# Tuning a nanobody against the UvrC GIY-YIG domain

The starting design was a 112-residue nanobody set against the GIY-YIG domain of UvrABC system protein C from Prochlorococcus marinus.

Target: NDPGCYLMKDGEDRLLYVGKSKKLRNRVRSYFRSGNELSPRISLMVRQVADIELIVTDNESEALTLESNLIKSHQPYFNV

Starting nanobody: EVQLVESGGGLVQAGGSLRLSCVASGIESELTSLAWYRQPPGNERDWVATILRRTTIYADSVKGRFTVSRDNAKNTLYLQMNSLEPEDTATYYCWDYTNEIWGQGTLVTVSS

Predicted structure:
Amino acid sequence: NDPGCYLMKDGEDRLLYVGKSKKLRNRVRSYFRSGNELSPRISLMVRQVADIELIVTDNESEALTLESNLIKSHQPYFNV
Amino acid sequence: EVQLVESGGGLVQAGGSLRLSCVASGIESELTSLAWYRQPPGNERDWVATILRRTTIYADSVKGRFTVSRDNAKNTLYLQMNSLEPEDTATYYCWDYTNEIWGQGTLVTVSS
Repeated sequence: NDPGCYLMKDGEDRLLYVGKSKKLRNRVRSYFRSGNELSPRISLMVRQVADIELIVTDNESEALTLESNLIKSHQPYFNV
Repeated sequence: EVQLVESGGGLVQAGGSLRLSCVASGIESELTSLAWYRQPPGNERDWVATILRRTTIYADSVKGRFTVSRDNAKNTLYLQMNSLEPEDTATYYCWDYTNEIWGQGTLVTVSS
């Protein structure tokens, strides 16, 4: 359960959202487990997710930098 | 119209195994973005596992004991449950994230 970034992808492998976490496995599970209430925007995103990619980093600082770079380069629809 | 129908539930002794099926009609592509949930008696539904195109994600309570698989030719999602414990007693449901549809559930009872 490592720090890093998670990349949410649709059925055509397009990047929907990039997030970072200290504990990747826990964060990814929170989108899918019962009892977790999601905002309407996040719920709409989850309905489109077909796959998730995880990129493990050595620490939180690297995760933050990676997240920023991925957002800049891909401008995923669900990142603000 | 998408419909999900679970089957395979029953009574099993602790330590035993059981395989559940969820037949998904109305889905024209490969099965993905589907989940198993369970509702223990008197409790809320709990997430069990989610299957995506290349990834399957499990709740900690079932990891290593439960396995999700699919057979796209039969439009069927499976849940293989091994090393069952009384705490696994619940009605098991499949869920489609895309269409937001629940199945009707299948009851699993694990006796000690």

All structures and effects here were computed by a predictive model, not measured. Numbering is sequential along each chain rather than by an antibody scheme, and residues belong to the binder unless marked as the target's.

CDR2 lay along target strand residues Ala50 to Ile52, with Arg53 and Arg54 reaching target Asp13. Tyr37, Trp47, Thr50, Ile57 and Tyr97 gathered around target Phe32. Framework Asp60 paired with target Arg25 and Arg29, while CDR3 met target Arg47.

## Step 1: Thr50 to Leu, Thr98 to Asp

Thr50 in CDR2 rested against target Phe32, and the backbone of Thr98 in CDR3 hydrogen-bonded to target Arg47. The substitutions were predicted to weaken binding greatly and were dropped. No reliable pose emerged, so contacts could not explain the loss.

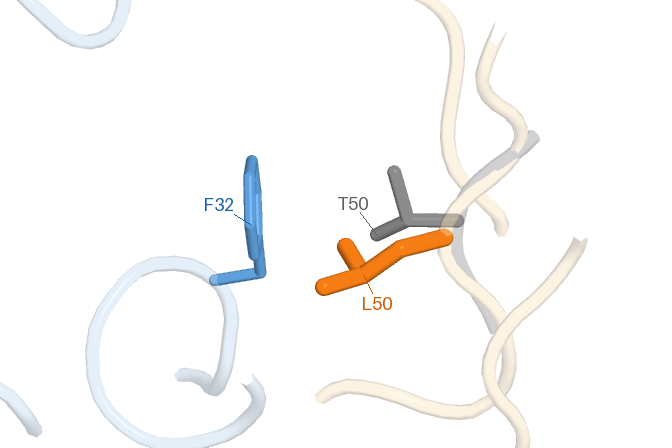
Thr50 to Leu on the earlier pose beside target Phe32, with the old side chain gray, the new one orange and the target blue. Here and below, any dashes link polar atoms that lie close in one sampled model; some don't hold up in repeat predictions, and the text doesn't count them.

## Step 2: Arg53 to Phe, Tyr97 to Val

Arg53 bonded to target Gly11, Asp13 and Ala50, while Tyr97 touched target Phe32 and hydrogen-bonded to its backbone. The variant was modelled as a far worse binder than the current lead. Its placement was uncertain, though losing polar side-chain bonds in both loops may have mattered.

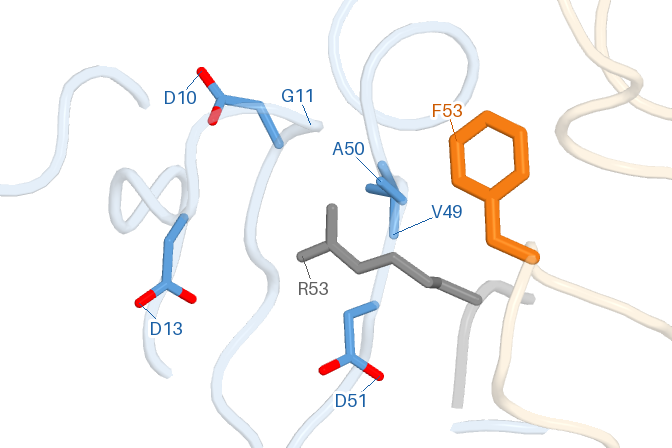
Arg53 to Phe near target Gly11, Asp13 and Ala50.

## Step 3: Thr32 to Val, Thr55 to Gly

Thr32 in CDR1 grazed target Ala50, and Thr55 in CDR2 hydrogen-bonded to target Asp51. Relative to the current lead, the pair was predicted to be detrimental to binding. Val32 settled against target Ala50, but Gly55 held no steady contact. The missing hydroxyl or a floppier loop may have outweighed the added packing.

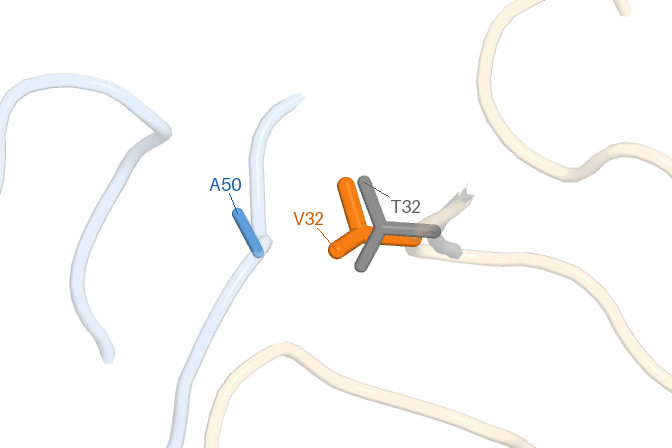
Thr32 to Val beside target Ala50.

## Step 4: Leu52 to Tyr, Arg54 to Gly

Leu52 lay against target Ala50, Asp51 and Ile52, and Arg54 formed salt bridges with target Asp13 and Asp51. Per the model, these substitutions probably impaired recognition severely. No dependable pose came out. Tyrosine may have been too bulky for the strand, and glycine could have loosened the loop.

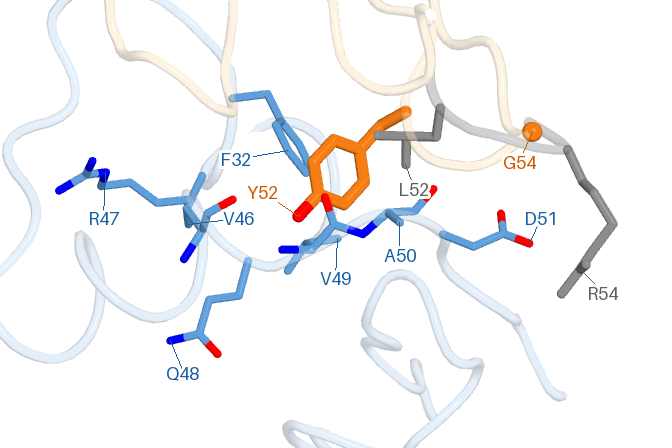
Leu52 to Tyr and Arg54 to Gly on the earlier pose, near target Phe32, Ala50 and Asp51.

## Step 5: Thr50 to Asp, Thr55 to Ser

Thr50 touched target Phe32, and Thr55 bonded to target Asp51. In predicted binding, this variant was far inferior to the current lead and could not be placed reliably. Serine keeps a hydroxyl, so the likelier problem was a carboxylate beside an aromatic ring, although neither substitution was tested alone.

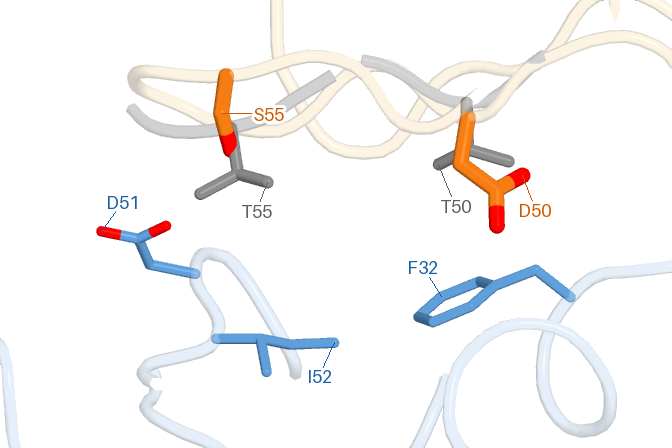
Thr50 to Asp and Thr55 to Ser on the earlier pose, with target Phe32, Asp51 and Ile52.

## Step 6: Ile57 to Phe, Thr98 to Asp

Ile57 in CDR2 leaned on target Phe32, and Thr98 held target Arg47 through a backbone bond. The pair sharply weakened computed binding and left the pose unresolved. Asp98 also featured in step 1, which made it a suspect, but crowding by Phe57 was possible too.

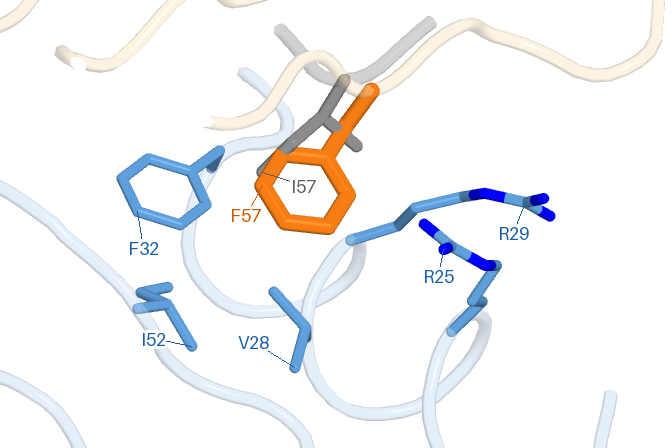
Ile57 to Phe near target Val28, Arg29 and Phe32.

## Step 7: Tyr97 to Arg

Tyr97 in CDR3 sat against target Phe32 and bonded to its backbone. The variant was a better predicted binder than the starting design and became the current lead.

Arg97 still touched target Phe32, but also reached target Val46 and Arg47 and hydrogen-bonded to the backbone of target Val46 and Val49. Its long stem and guanidinium tip probably suited a site offering both nonpolar surface and backbone carbonyls. Elsewhere, Thr32 gained contact with target Ala50, Asp46 with target Ser34, and Ile57 with target Arg29, while Ser33 and Tyr37 lost their contacts.

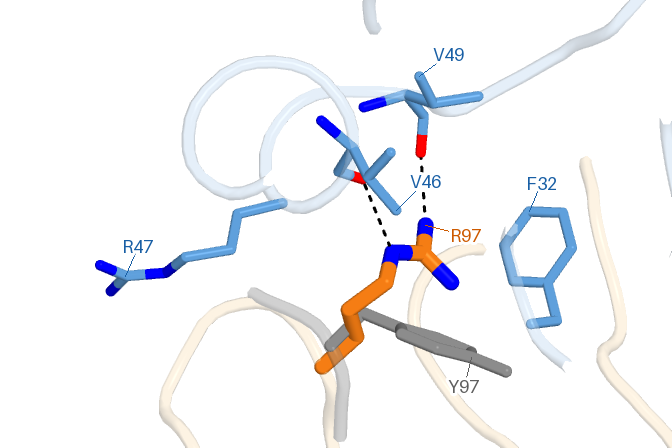
Tyr97 to Arg among target Phe32, Val46, Arg47 and Val49.

## Step 8: Arg53 to Phe, Arg97 to Gln

Arg53 now contacted target Gly11, Ala50 and Asp51, and Arg97 bridged target Phe32 and the backbone of target Val46 and Val49. Replacing both was computed to be highly detrimental to binding. There was no trustworthy pose, but glutamine may have been too short to stand in for Arg97.

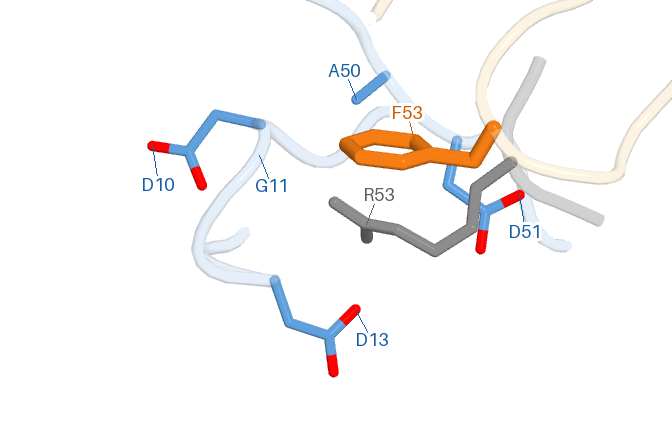
Arg53 to Phe on the earlier pose, near target Gly11, Ala50 and Asp51.

## Step 9: Arg53 to Asn, Tyr58 to Gln

Arg53 hydrogen-bonded to the backbone of target Gly11 and Ala50, while Tyr58 in CDR2 only brushed target Arg29. According to the model, recognition probably suffered badly. Asn53 kept the backbone bond to target Ala50, and the Gln58 backbone gained one to target Arg29. Target Ser34 switched partners from Asp46 to Arg45. The shorter Asn53 no longer reached target Gly11, which plausibly contributed.

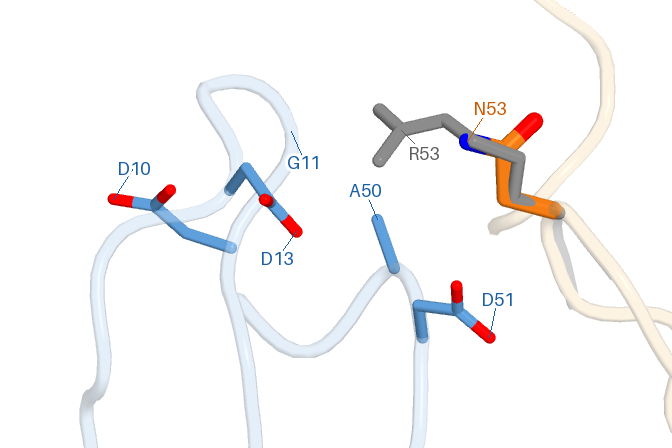
Arg53 to Asn near target Gly11, Ala50 and Asp51.

## Step 10: Leu52 to Arg, Arg53 to Lys

Leu52 covered the target strand from Ala50 to Ile52, and Arg53 reached target Gly11. The substitutions left the binder far inferior to the current lead in expected binding, with no convincing pose. Burying a charge where leucine had packed may have been costly, even beside target Asp51.

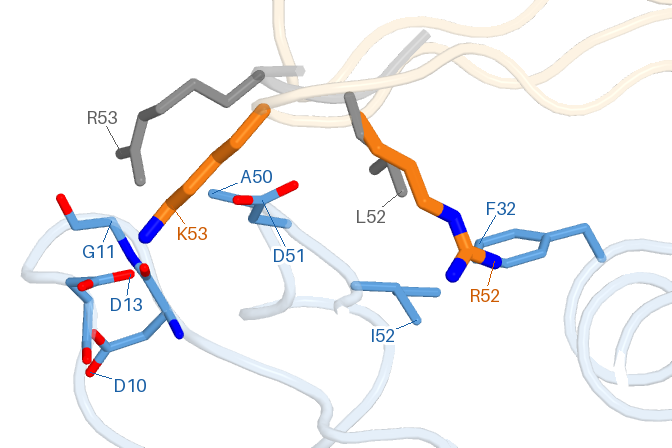
Leu52 to Arg and Arg53 to Lys on the earlier pose, near target Gly11, Asp51 and Ile52.

## Step 11: Ile57 to Leu, Glu100 to Gln

Ile57 nestled against target Val28, Arg29 and Phe32, and Glu100 in CDR3 formed a salt bridge with target Arg47. The pair improved predicted binding and was carried forward. Leu57 kept the same neighbours, and Gln100 stayed against target Arg47 without the salt bridge. The contacts did not explain the gain, but that charge pair appeared dispensable.

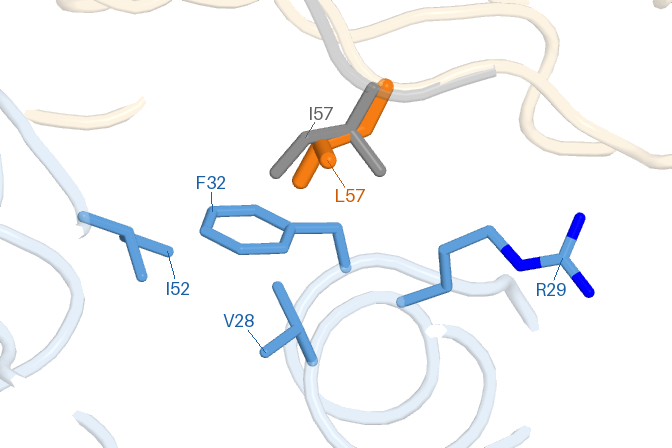
Ile57 to Leu near target Val28, Arg29 and Phe32.

## Step 12: Thr32 to Leu, Arg54 to Ser

Thr32 touched target Ala50, while Arg54 paired with target Asp13 and Asp51 but sat near the like-charged target Lys9. The variant was modelled as a worse binder than the current lead. Leu32 stayed on target Ala50, and Ser54 hydrogen-bonded to target Asp51 through both backbone and side chain. Either leucine's bulk or the lost salt bridges could have been responsible.

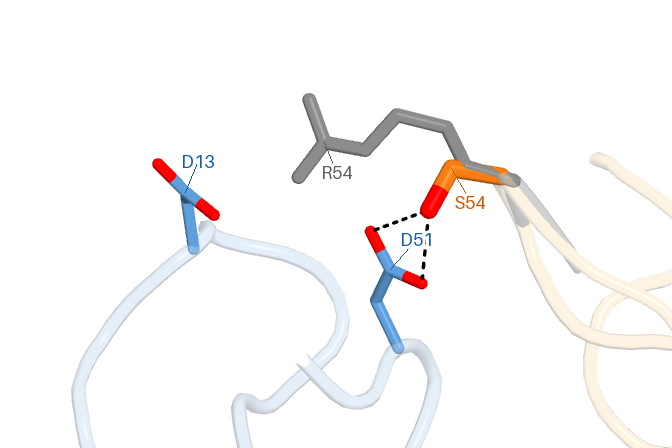
Arg54 to Ser beside target Asp13 and Asp51.

## Step 13: Arg54 to Ser, Thr55 to Leu

Arg54 still paired with target Asp13 and Asp51, whereas Thr55 no longer had a steady contact. This combination was predicted to benefit binding and became the current lead.

Ser54 again bonded to target Asp51, Leu55 skimmed target Asp51 and Ile52, and Arg53 lost its packing against target Gly11 but kept the hydrogen bond. Removing a positive charge near target Lys9 may have helped. However, step 12 also carried Ser54, so the difference lay with the partners: Leu32 hurt, Leu55 helped, or both.

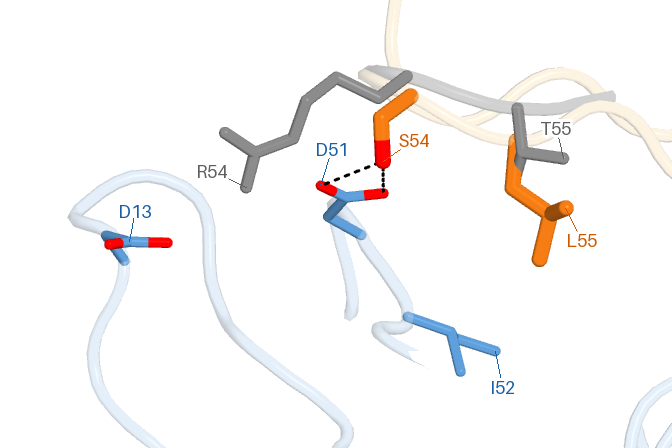
Arg54 to Ser and Thr55 to Leu with target Asp13, Asp51 and Ile52.

## Step 14: Leu52 to Lys, Ser54 to Asn

Leu52 rested on target Ala50 to Ile52, and Ser54 bonded to target Asp51. Per the model, the substitutions probably impaired recognition heavily. The pose was unreliable, but as in step 10, a charge at binder position 52 was a plausible cause.

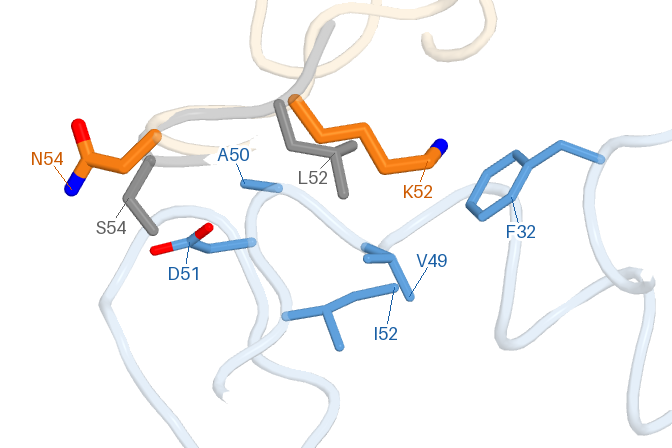
Leu52 to Lys and Ser54 to Asn on the earlier pose, near target Ala50, Asp51 and Ile52.

## Step 15: Leu52 to Gly, Leu57 to Asn

Leu52 covered the target strand, and Leu57 met target Val28, Arg29 and Phe32. For computed binding, the variant fell far below the current lead and found no clear placement. Removing both leucines presumably stripped away much of the nonpolar contact.

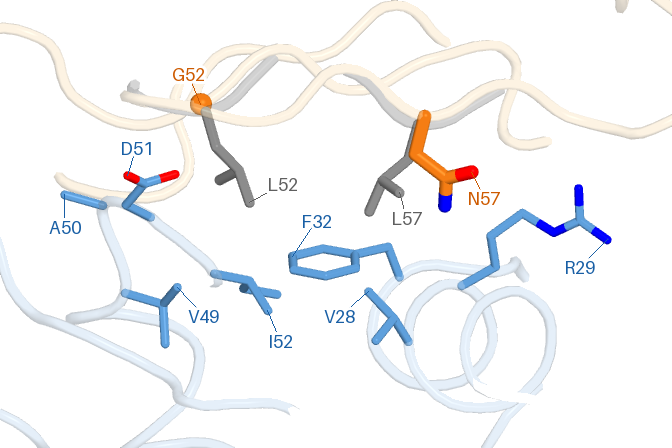
Leu52 to Gly and Leu57 to Asn on the earlier pose, near target Val28, Phe32 and Ile52.

## Step 16: Arg53 to Val, Thr98 to Glu

Arg53 bonded to target Gly11 and Ala50, and Thr98 hydrogen-bonded with target Arg47 through both backbone and side chain. The pair weakened predicted binding. Val53 kept the strand contacts but missed target Gly11, and Glu98 scarcely reached target Arg47 despite its opposite charge. Those losses apparently outweighed new contacts from Tyr37, Arg45 and Leu55.

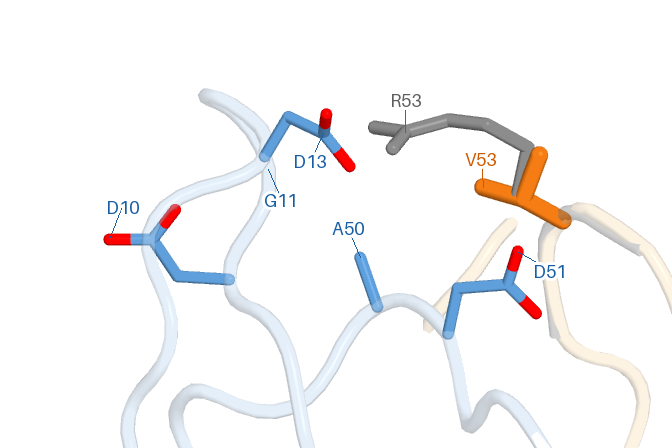
Arg53 to Val near target Gly11, Ala50 and Asp51.

## Step 17: Leu52 to His, Arg53 to Phe

Leu52 and Arg53 together held the target strand, with Arg53 extending to target Gly11. The variant was predicted to be a far worse binder than the current lead. The pose shifted: His52 moved to target Phe32, Val46 and Val49, Phe53 touched target Ala50 without the backbone bond, and Trp47 left target Phe32. The original pair may have kept CDR2 in register.

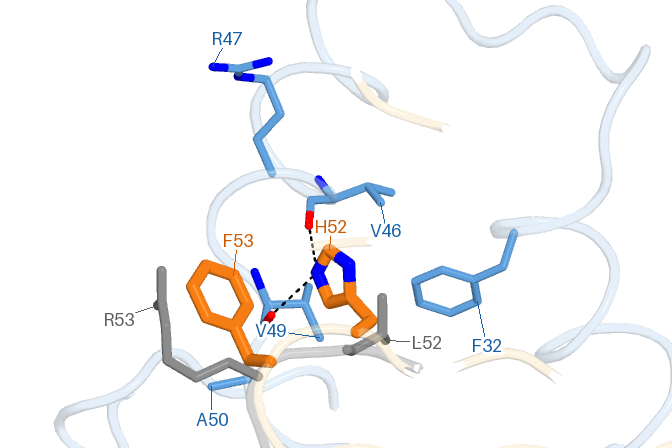
Leu52 to His and Arg53 to Phe, with the old binder laid onto the new pose, near target Phe32, Val46 and Ala50.

## The resulting design

The best design came from step 13 and was predicted to bind far better than the start. It carried Arg54 to Ser, Thr55 to Leu, Ile57 to Leu, Tyr97 to Arg and Glu100 to Gln.

Final nanobody: EVQLVESGGGLVQAGGSLRLSCVASGIESELTSLAWYRQPPGNERDWVATILRSLTLYADSVKGRFTVSRDNAKNTLYLQMNSLEPEDTATYYCWDRTNQIWGQGTLVTVSS

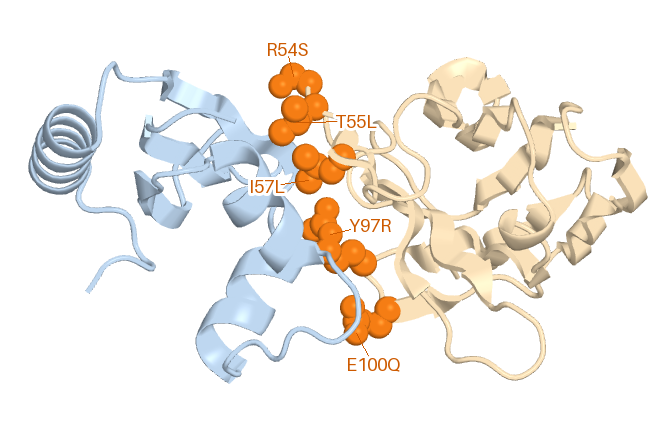
The whole final complex, with the target pale blue, the binder pale orange and the side chains changed from the start as orange spheres.

## What this target wants

The predictions favored surrounding target Phe32 with Trp47, a compact Thr50, an aliphatic residue at 57 and Arg97. That arginine also bonded to the backbone of target Val46 and Val49, and it was the only gain traced to a single substitution.

Along the target strand, they favored nonpolar Leu52, a long Arg53 reaching target Gly11, and a small polar Ser54 combined with Leu55. Near target Arg47, neutral Thr98 and Gln100 served well, while framework Asp46 and Asp60 held target Ser34 and Arg29 respectively.

The predictions disfavored every variant that replaced Thr50, Leu52 or Arg53, or put an acid at 98, although each of those changes came with a second substitution. Overall, they favored snug packing and hydrogen bonds involving the backbone over simply placing opposite charges near each other.